# Tuning a minibinder against a DUF6922 protein

The target was a DUF6922 domain-containing protein from Candidatus Beckwithbacteria, possibly just one domain of it. All structures and binding effects here were computed, not measured.

Target sequence: MIPKHLPKKFYKFFWDTPLEQLNLDTHRRYVAERLLENGNVESVVWLKKTFGKDFIIGIVKTSRSISRKTANFFHNIYNIPKEEILCFQEDFRQKHRQIWID

Starting design: HFFFFNLNKKGLKFSSFEVIDEIASRGQNEEFIKELKKEVKKADTVKELIKLLIWLQLVLYLIIDPDEGNPEDKKLSDILEEQIDALTEILNQ

Modelled complex:
């Protein structure tokens, strides 16, 4: 069963969020990105148990808000090909480098 | 308390290697496993060992999910939890 609200013990990771308005049905991507990047072990385990492994993999692949360090951890754990992870893609890097080329 | 920590440190590292070997048998990246074992060898203080064991607990839960009813997976989780609790008690004194 997926709860409608974030467990209170994880509120400390959402220092900039009006927590009364946080809904796990509509804000699960935001919650996941915050916990994967700033959470503790218990919060990441909760995230997996609540939404499943495939949800976490999907967030890691498509997120613009997690660090390369976080993405690399899940790349290793879940054997996610680096070319499928947005923050590692060469096309994004090449487009920025083209701006700097004479 | 430090006497028990020093006498048990080799046993904690041995149990940590056993958990890592089981995780490795589940088809994990060999380079990642090699780095985990390297970190176990380097860990020397109570705080370092606690961080390592908590990290192993995260890895275990992400890969195997010991709460899904496999008794061997539950046993691995129990080993880590007991070690974390023991070290945490030492640290809080």
């Amino acid at each position: 069963m997926i709860p409608k609200h974030l467990p209170k013990k994880f509120y400390k990771f959402f220092w900039d969020t009006p927590l009364e308005q946080l809904n796990l049905d509509t804000h699960r991507r935001y919650v996941a990105e915050r916990l994967l990047e700033n959470g503790n072990v218990e919060s990441v385990v909760w995230l997996k148990k609540t939404f499943g492994k495939d949800f976490i993999i999907g967030i890691v692949k498509t997120s613009r808000s997690i660090s390369r360090k976080t993405a690399n951890f899940f790349h290793n754990i879940y054997n996610i090909p680096k070319e499928e992870i947005l923050c590692f893609q060469e096309d994004f890097r090449q487009k920025h480098r083209q701006i700097w080329i004479d | 308390h430090f006497f028990f920590f020093n006498l048990n440190k080799k046993g904690l590292k041995f149990s940590s290697f056993e958990v890592i070997d089981e995780i490795a048998s589940r088809g994990q990246n060999e380079e990642f496993i090699k780095e985990l074992k390297k970190e176990v060898k380097k860990a020397d203080t109570v705080k370092e060992l606690i961080k390592l064991l908590i990290w192993l607990q995260l890895v275990l839960y992400l890969i195997i999910d010991p709460d899904e009813g496999n008794p061997e997976d539950k046993k691995l989780s129990d080993i880590l939890e007991e070690q974390i609790d023991a070290l945490t008690e030492i640290l809080n004194q």

This 93-residue minibinder sat mainly on its third helix. Its Trp55, Leu58, Val59, Tyr61 and Leu62 covered a helical target surface formed by Val41, Val44, Val45, Lys48, Phe73 and Ile77, with backbone hydrogen bonds involving target Lys48 and Tyr78. On the flanks, binder Phe32 rested against target Asn76 and Ile77, and binder Asp67 formed a salt bridge with target Lys49. All mutations below were made in the binder.

## Mutant 1

The thing to know about Gln28 to Val with Asn29 to Arg is that the pair greatly strengthened the predicted interaction. Both original loop residues only grazed the target. Val28 settled against target Ile77, while Arg29 lay along target His75, Asn76 and Asn79, hydrogen-bonding to His75 and, backbone to backbone, to Asn76. Either could have driven the gain, and both were kept.

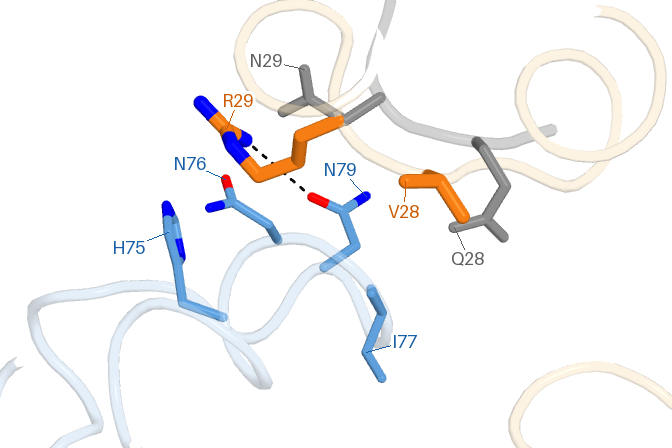
Gln28 to Val and Asn29 to Arg by target His75, Asn76, Ile77 and Asn79; old side chains are gray, new ones orange and target residues blue. The close-ups each come from a single predicted structure, whose polar contacts are dashed; the text goes by what most predictions agree on, which may be fewer bonds.

## Mutant 2

With Phe32 to Leu, Leu49 to Phe and Tyr61 to Phe, binding rose, per the model. Leu32, in helix 2, still met target Phe73, Asn76 and Ile77. In helix 3, Phe61 retained the contacts with target Val45 and Lys48, and position 49 stayed off the interface. The contacts did not explain the gain, but all three mutations were carried forward.

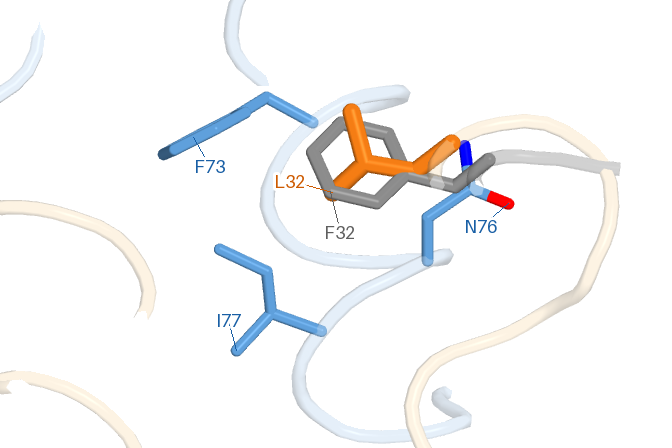
Phe32 to Leu, with target Phe73, Asn76 and Ile77.

## Mutant 3

According to the prediction, Phe61 to Asp with Leu62 to Tyr made the binder far worse at holding the target. No reliable complex emerged. Phe61 had covered target Val45, and Leu62 had nestled among target Phe73, Phe74, Ile77 and Tyr78. A charge and a bulky phenol probably suited this greasy surface poorly.

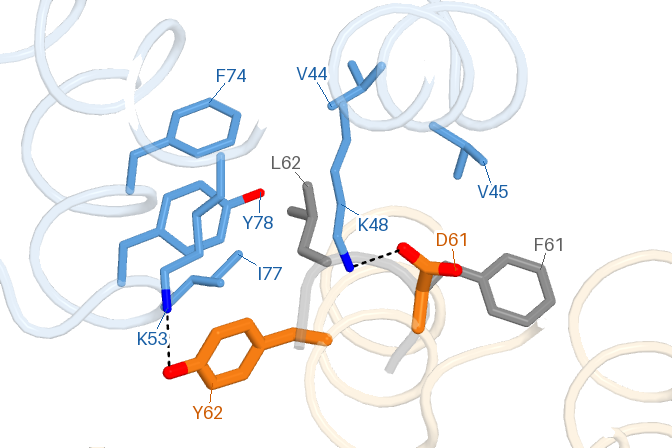
Phe61 to Asp and Leu62 to Tyr, with target residues including Val45, Phe74 and Ile77.

## Mutant 4

Together, Glu31 to Lys, Ile64 to Arg and Pro66 to Arg greatly weakened the predicted interaction. The binder could not be placed with confidence. Glu31 had hydrogen-bonded to target Asn72, while loop residues Ile64 and Pro66 lay by target Lys48 and Lys49. Arginines beside those lysines may have been repelled.

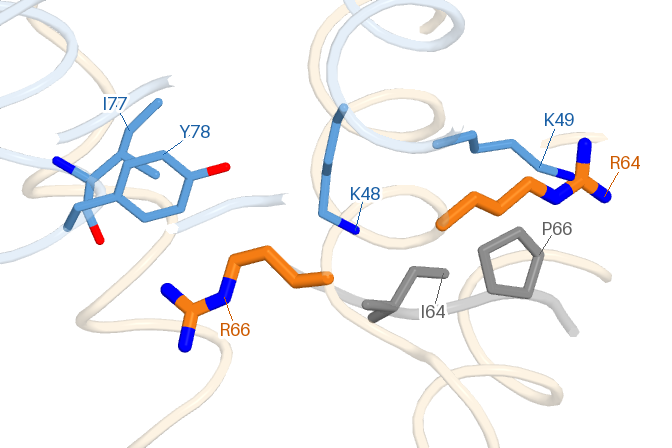
Ile64 to Arg and Pro66 to Arg, overlaid on the earlier pose near target Lys48 and Lys49.

## Mutant 5

When Ile54 to Leu and Ile64 to Leu were tried, modelled binding dropped steeply. Leu54, in helix 3, actually made fuller contact with target Val41, but position 64 lost its backbone hydrogen bond to target Lys48. The altered branching may have disturbed the loop, though neither mutation was tested alone.

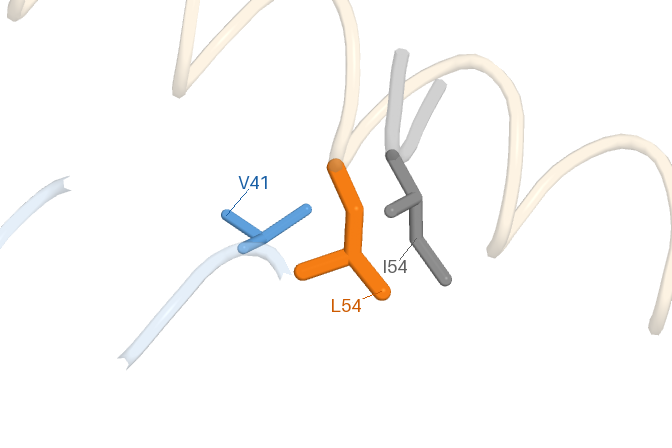
Ile54 to Leu, with target Val41.

## Mutant 6

The prediction was that Leu62 to Tyr, by itself, left the binder with a far poorer hold. Of the leucine's target partners, only Ile77 remained; Phe73, Phe74 and Tyr78 were lost, along with the backbone hydrogen bond. Tyrosine seemed a poor fit for this hydrophobic pocket, and could alone have accounted for mutant 3.

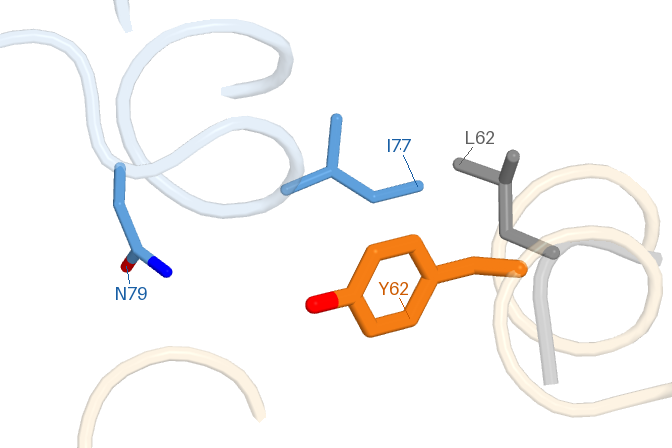
Leu62 to Tyr by target Ile77 and Asn79, with the old binder overlaid on the new pose.

## Mutant 7

The thing about Leu62 to Gln with Asp65 to Glu is that they severely weakened the computed interaction. No dependable binding mode was found. Asp65, in the loop, had made no persistent target contact, so the likelier cause was a polar amide in the leucine's pocket.

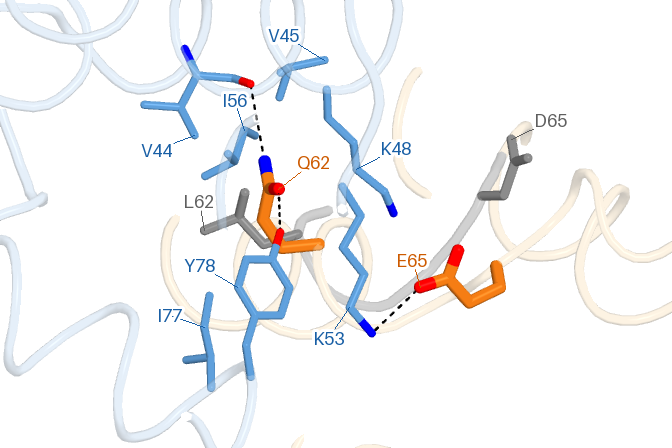
Leu62 to Gln and Asp65 to Glu, with target residues including Lys48, Lys53 and Tyr78.

## Mutant 8

On trying Arg26 to Tyr, binding rose in the model. Neither side chain at this helix 1 position steadily touched the target, so the effect appeared indirect. The binder repositioned, bringing its Phe61 against target Lys48 and its Leu62 against target Val44, while its Leu58 left target Val44 and Phe73. This became the best design so far.

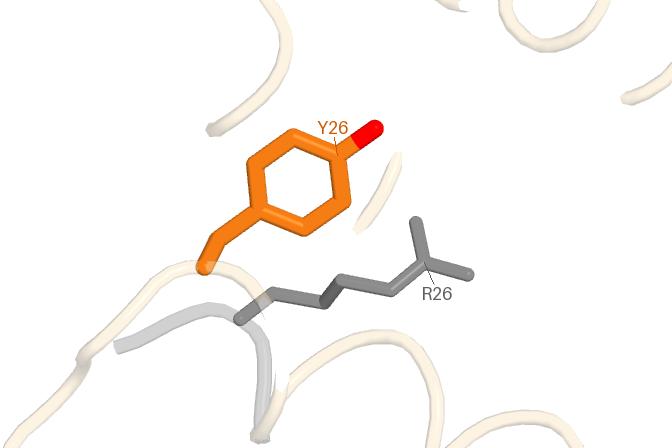
Arg26 to Tyr, with no target residue close enough to draw.

## Mutant 9

According to the prediction, Ile63 to Ala made the binder better at holding the target. The isoleucine, ending helix 3, had touched target Ile77 and made a backbone hydrogen bond to target Lys53; alanine merely brushed target Ile77 and Tyr78. However, binder Val28 regained target Ile77, and binder Arg29 recovered its bonds to target His75 and the Asn76 backbone. Removing bulk may have let that loop seat better. Ala63 was kept.

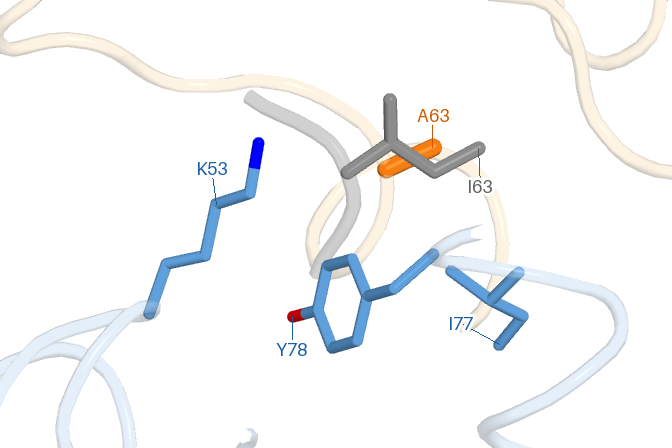
Ile63 to Ala, with target Lys53, Ile77 and Tyr78.

## Mutant 10

Combining Glu31 to Leu, Ile54 to Trp and Phe61 to Tyr sharply weakened the predicted interaction. The model gave no trustworthy complex. Tyr61 had been accommodated in the starting design, so suspicion fell more on tryptophan crowding target Val41, or on leucine's inability to hydrogen-bond to target Asn72.

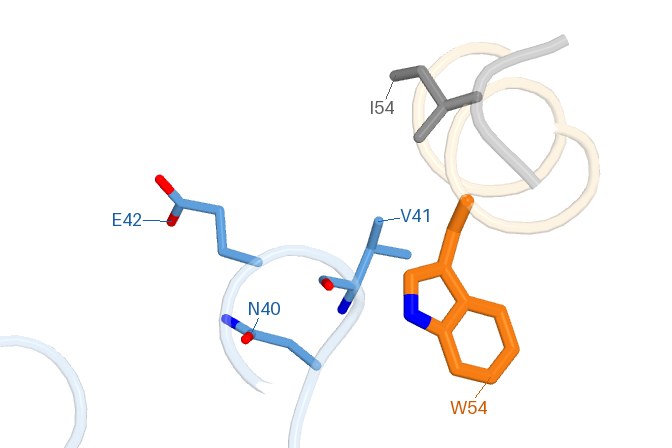
Ile54 to Trp, overlaid on the earlier pose near target Asn40, Val41 and Glu42.

## Mutant 11

With Leu58 to Gln, binding dropped, per the model. The leucine, midway along helix 3, had covered target Val41 and Val44; glutamine lay against target Glu42 and Val45 instead. Binder Trp55 and Val59 also lost target Phe73, suggesting that a polar residue here unsettled the helix's hydrophobic face.

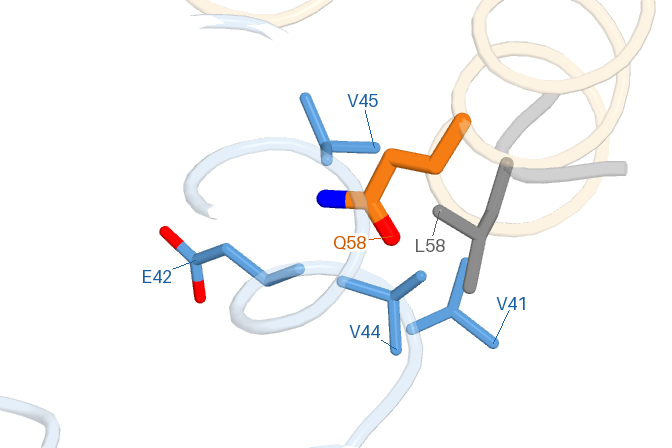
Leu58 to Gln, with target Val41, Glu42, Val44 and Val45.

## Mutant 12

By the prediction, Glu31 to Thr with Leu62 to Val made the binder's hold far worse. Thr31 lost the hydrogen bond to target Asn72. Val62 kept target Phe74, Ile77 and Tyr78 but no longer reached Val44, Lys48 or Phe73. Valine was probably too short to span the pocket, though both mutations may have contributed.

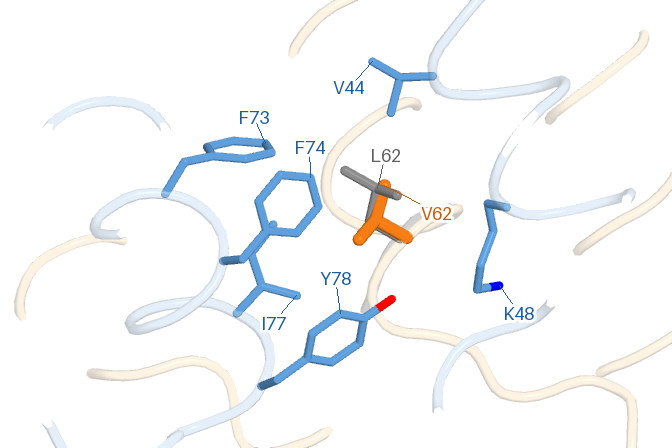
Leu62 to Val, with target residues including Val44, Lys48 and Phe73.

## Mutant 13

The point about Val59 to Ile with Phe61 to His is that they left the predicted interaction essentially alone. Ile59 met target Phe73 and Ile77 just as valine had. His61 gave up target Val45 but stayed on Lys48. Both positions seemed to have some latitude, but the best design so far stood.

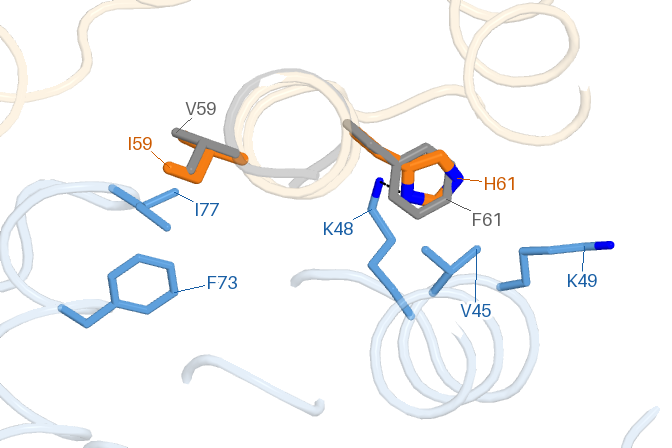
Val59 to Ile and Phe61 to His, with target residues including Val45, Lys48 and Phe73.

## Mutant 14

When Val28 to Ala, Arg29 to Ala and Leu62 to Phe were tried, computed binding fell. Ala28 only skimmed target Ile77, and Ala29 lost target His75 and Asn79 while keeping the backbone bond to Asn76. Phe62 stayed in the pocket, exchanging target Ile77 for Ile56 and Trp100. The trimmed loop could explain the decline, but the phenylalanine's share was unresolved.

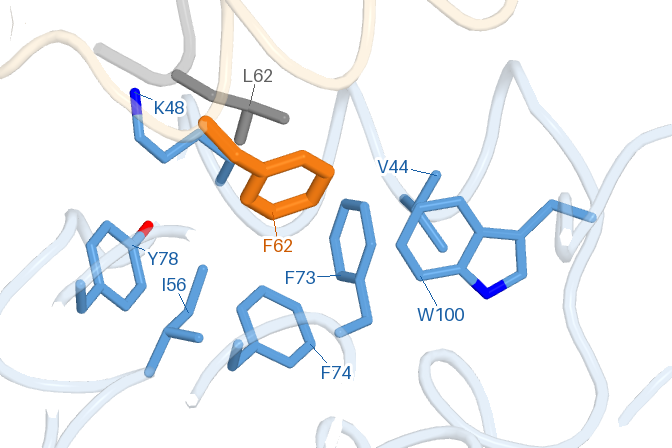
Leu62 to Phe, with target residues including Ile56, Phe73, Phe74 and Trp100.

## Mutant 15

According to the prediction, Leu62 to His made the binder much worse at holding the target. Histidine preserved the backbone bond to target Tyr78 but lost target Val44 and Phe73, and binder Glu31 and Leu32 shed contacts too. A polar ring apparently could not replace leucine's hydrophobic fit.

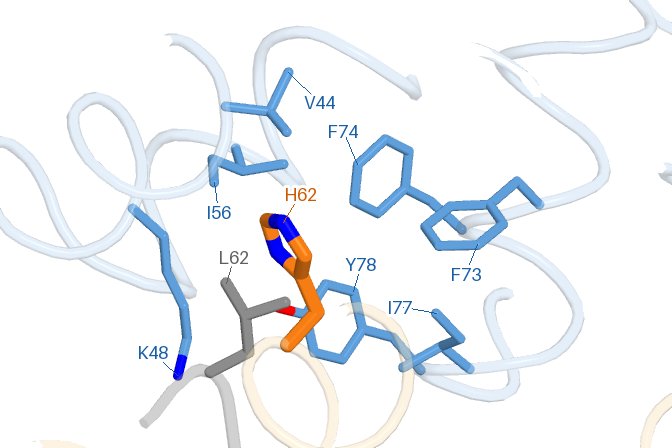
Leu62 to His, with target residues including Val44, Phe73 and Tyr78.

## Mutant 16

As for Leu32 to Lys, it left the modelled interaction about where it was. Lysine lost target Ile77 but still lay against Phe73 and Asn76, presumably using its aliphatic stem. Binder Glu31 let go of target Asn72, as it had in mutant 13, so that bond looked dispensable. Leu32 was retained.

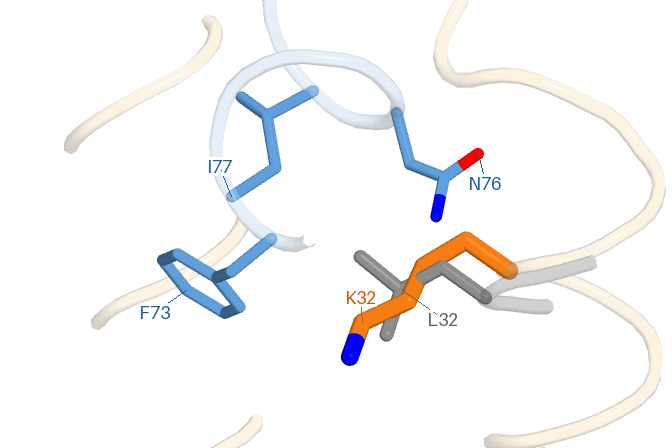
Leu32 to Lys, with target Phe73, Asn76 and Ile77.

## Mutant 17

With Ile54 to Lys and Glu81 to Arg, binding dropped sharply, per the model. Lys54 hardly reached target Val41. Glu81, in helix 4, had rested on target Val45 and formed a salt bridge with target Lys49; arginine did neither. Both the charge reversal and the lost hydrophobic contact plausibly hurt.

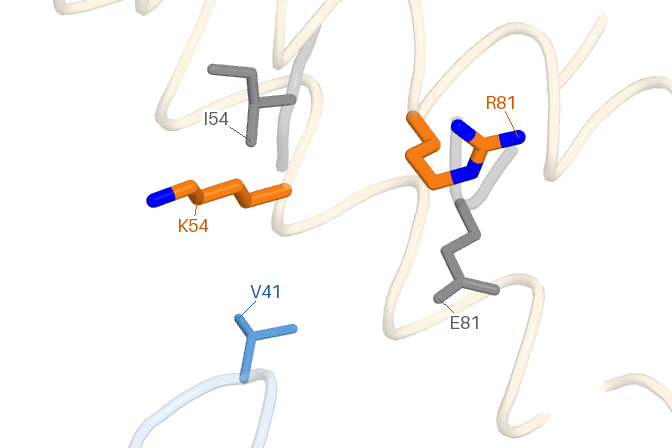
Ile54 to Lys and Glu81 to Arg, with target Val41 and the old binder overlaid on the new pose.

## Mutant 18

The prediction had Val28 to Tyr making the binder far worse at holding the target. Tyrosine lost the contact with target Ile77, and the binder moved. Its Gly27 no longer hydrogen-bonded to target Asn79, nor its Arg29 to target His75. The large ring probably prevented the loop from seating.

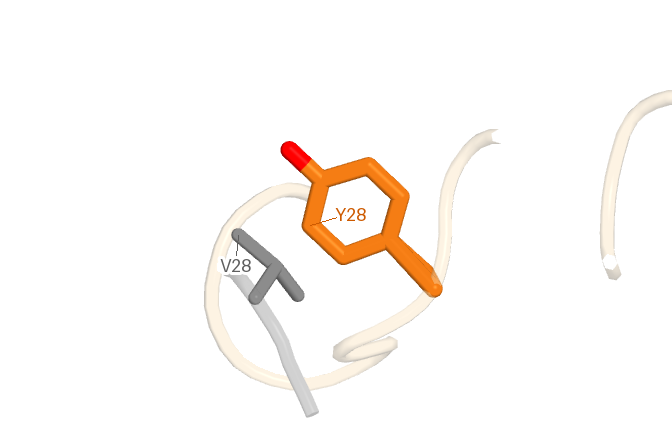
Val28 to Tyr, with the old binder overlaid on the new pose and no target residue near enough to draw.

## Mutant 19

The thing to know about Leu62 to Phe, Ala63 to Pro and Glu81 to Pro is that they drastically weakened the predicted interaction. No credible complex formed. Phe62 had been accommodated in mutant 14, which pointed toward the prolines: they could distort helices 3 and 4, and Pro81 could not pair with target Lys49.

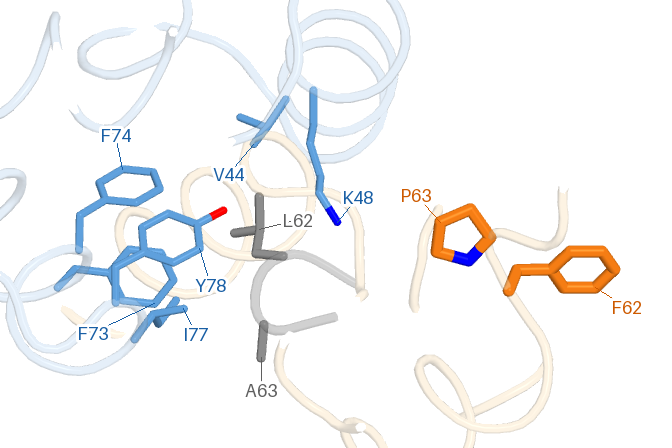
Leu62 to Phe and Ala63 to Pro, overlaid on the earlier pose near target Phe73, Phe74, Ile77 and Tyr78.

## What the predictions favored

The best design overall was mutant 9, with a confidently modelled interface and far better predicted binding than the start. It carried Arg26 to Tyr, Gln28 to Val, Asn29 to Arg, Phe32 to Leu, Leu49 to Phe, Tyr61 to Phe and Ile63 to Ala.

Final design: HFFFFNLNKKGLKFSSFEVIDEIASYGVREELIKELKKEVKKADTVKEFIKLLIWLQLVLFLAIDPDEGNPEDKKLSDILEEQIDALTEILNQ

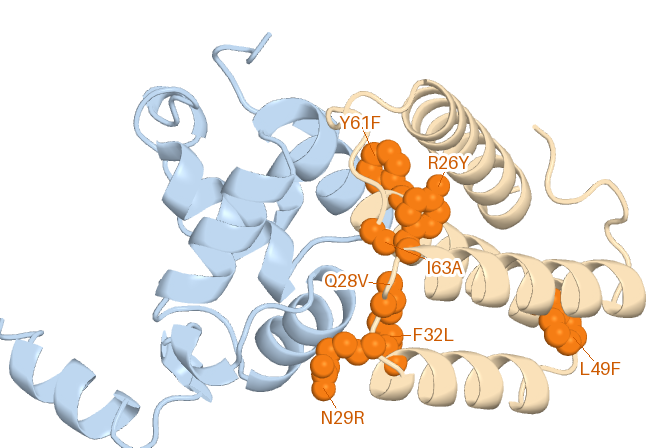
The final complex, with the target pale blue, the binder pale orange and mutated side chains as orange spheres.

The predictions favored a hydrophobic helix across target Val41, Val44, Phe73, Phe74 and Ile77. Binder Leu62 was its centerpiece, flanked by Ile54, Trp55, Leu58 and Val59, with small Ala63 at the end. In the binder's loop, compact Val28 suited target Ile77, and long, hydrogen-bonding Arg29 suited target His75 and Asn76. Acidic binder Glu81 complemented target Lys49. Binder positions 32, 59 and 61 allowed some variety, and Tyr26 helped without steady contact.

The clearest things to avoid in the binder were tyrosine or histidine at 62, glutamine at 58 and a bulky ring at 28. Evidence from combined mutations also argued against shortening residue 62, replacing Ile54 or Ile64, putting proline in the interface helices, and adding positive charge near target Lys48 and Lys49.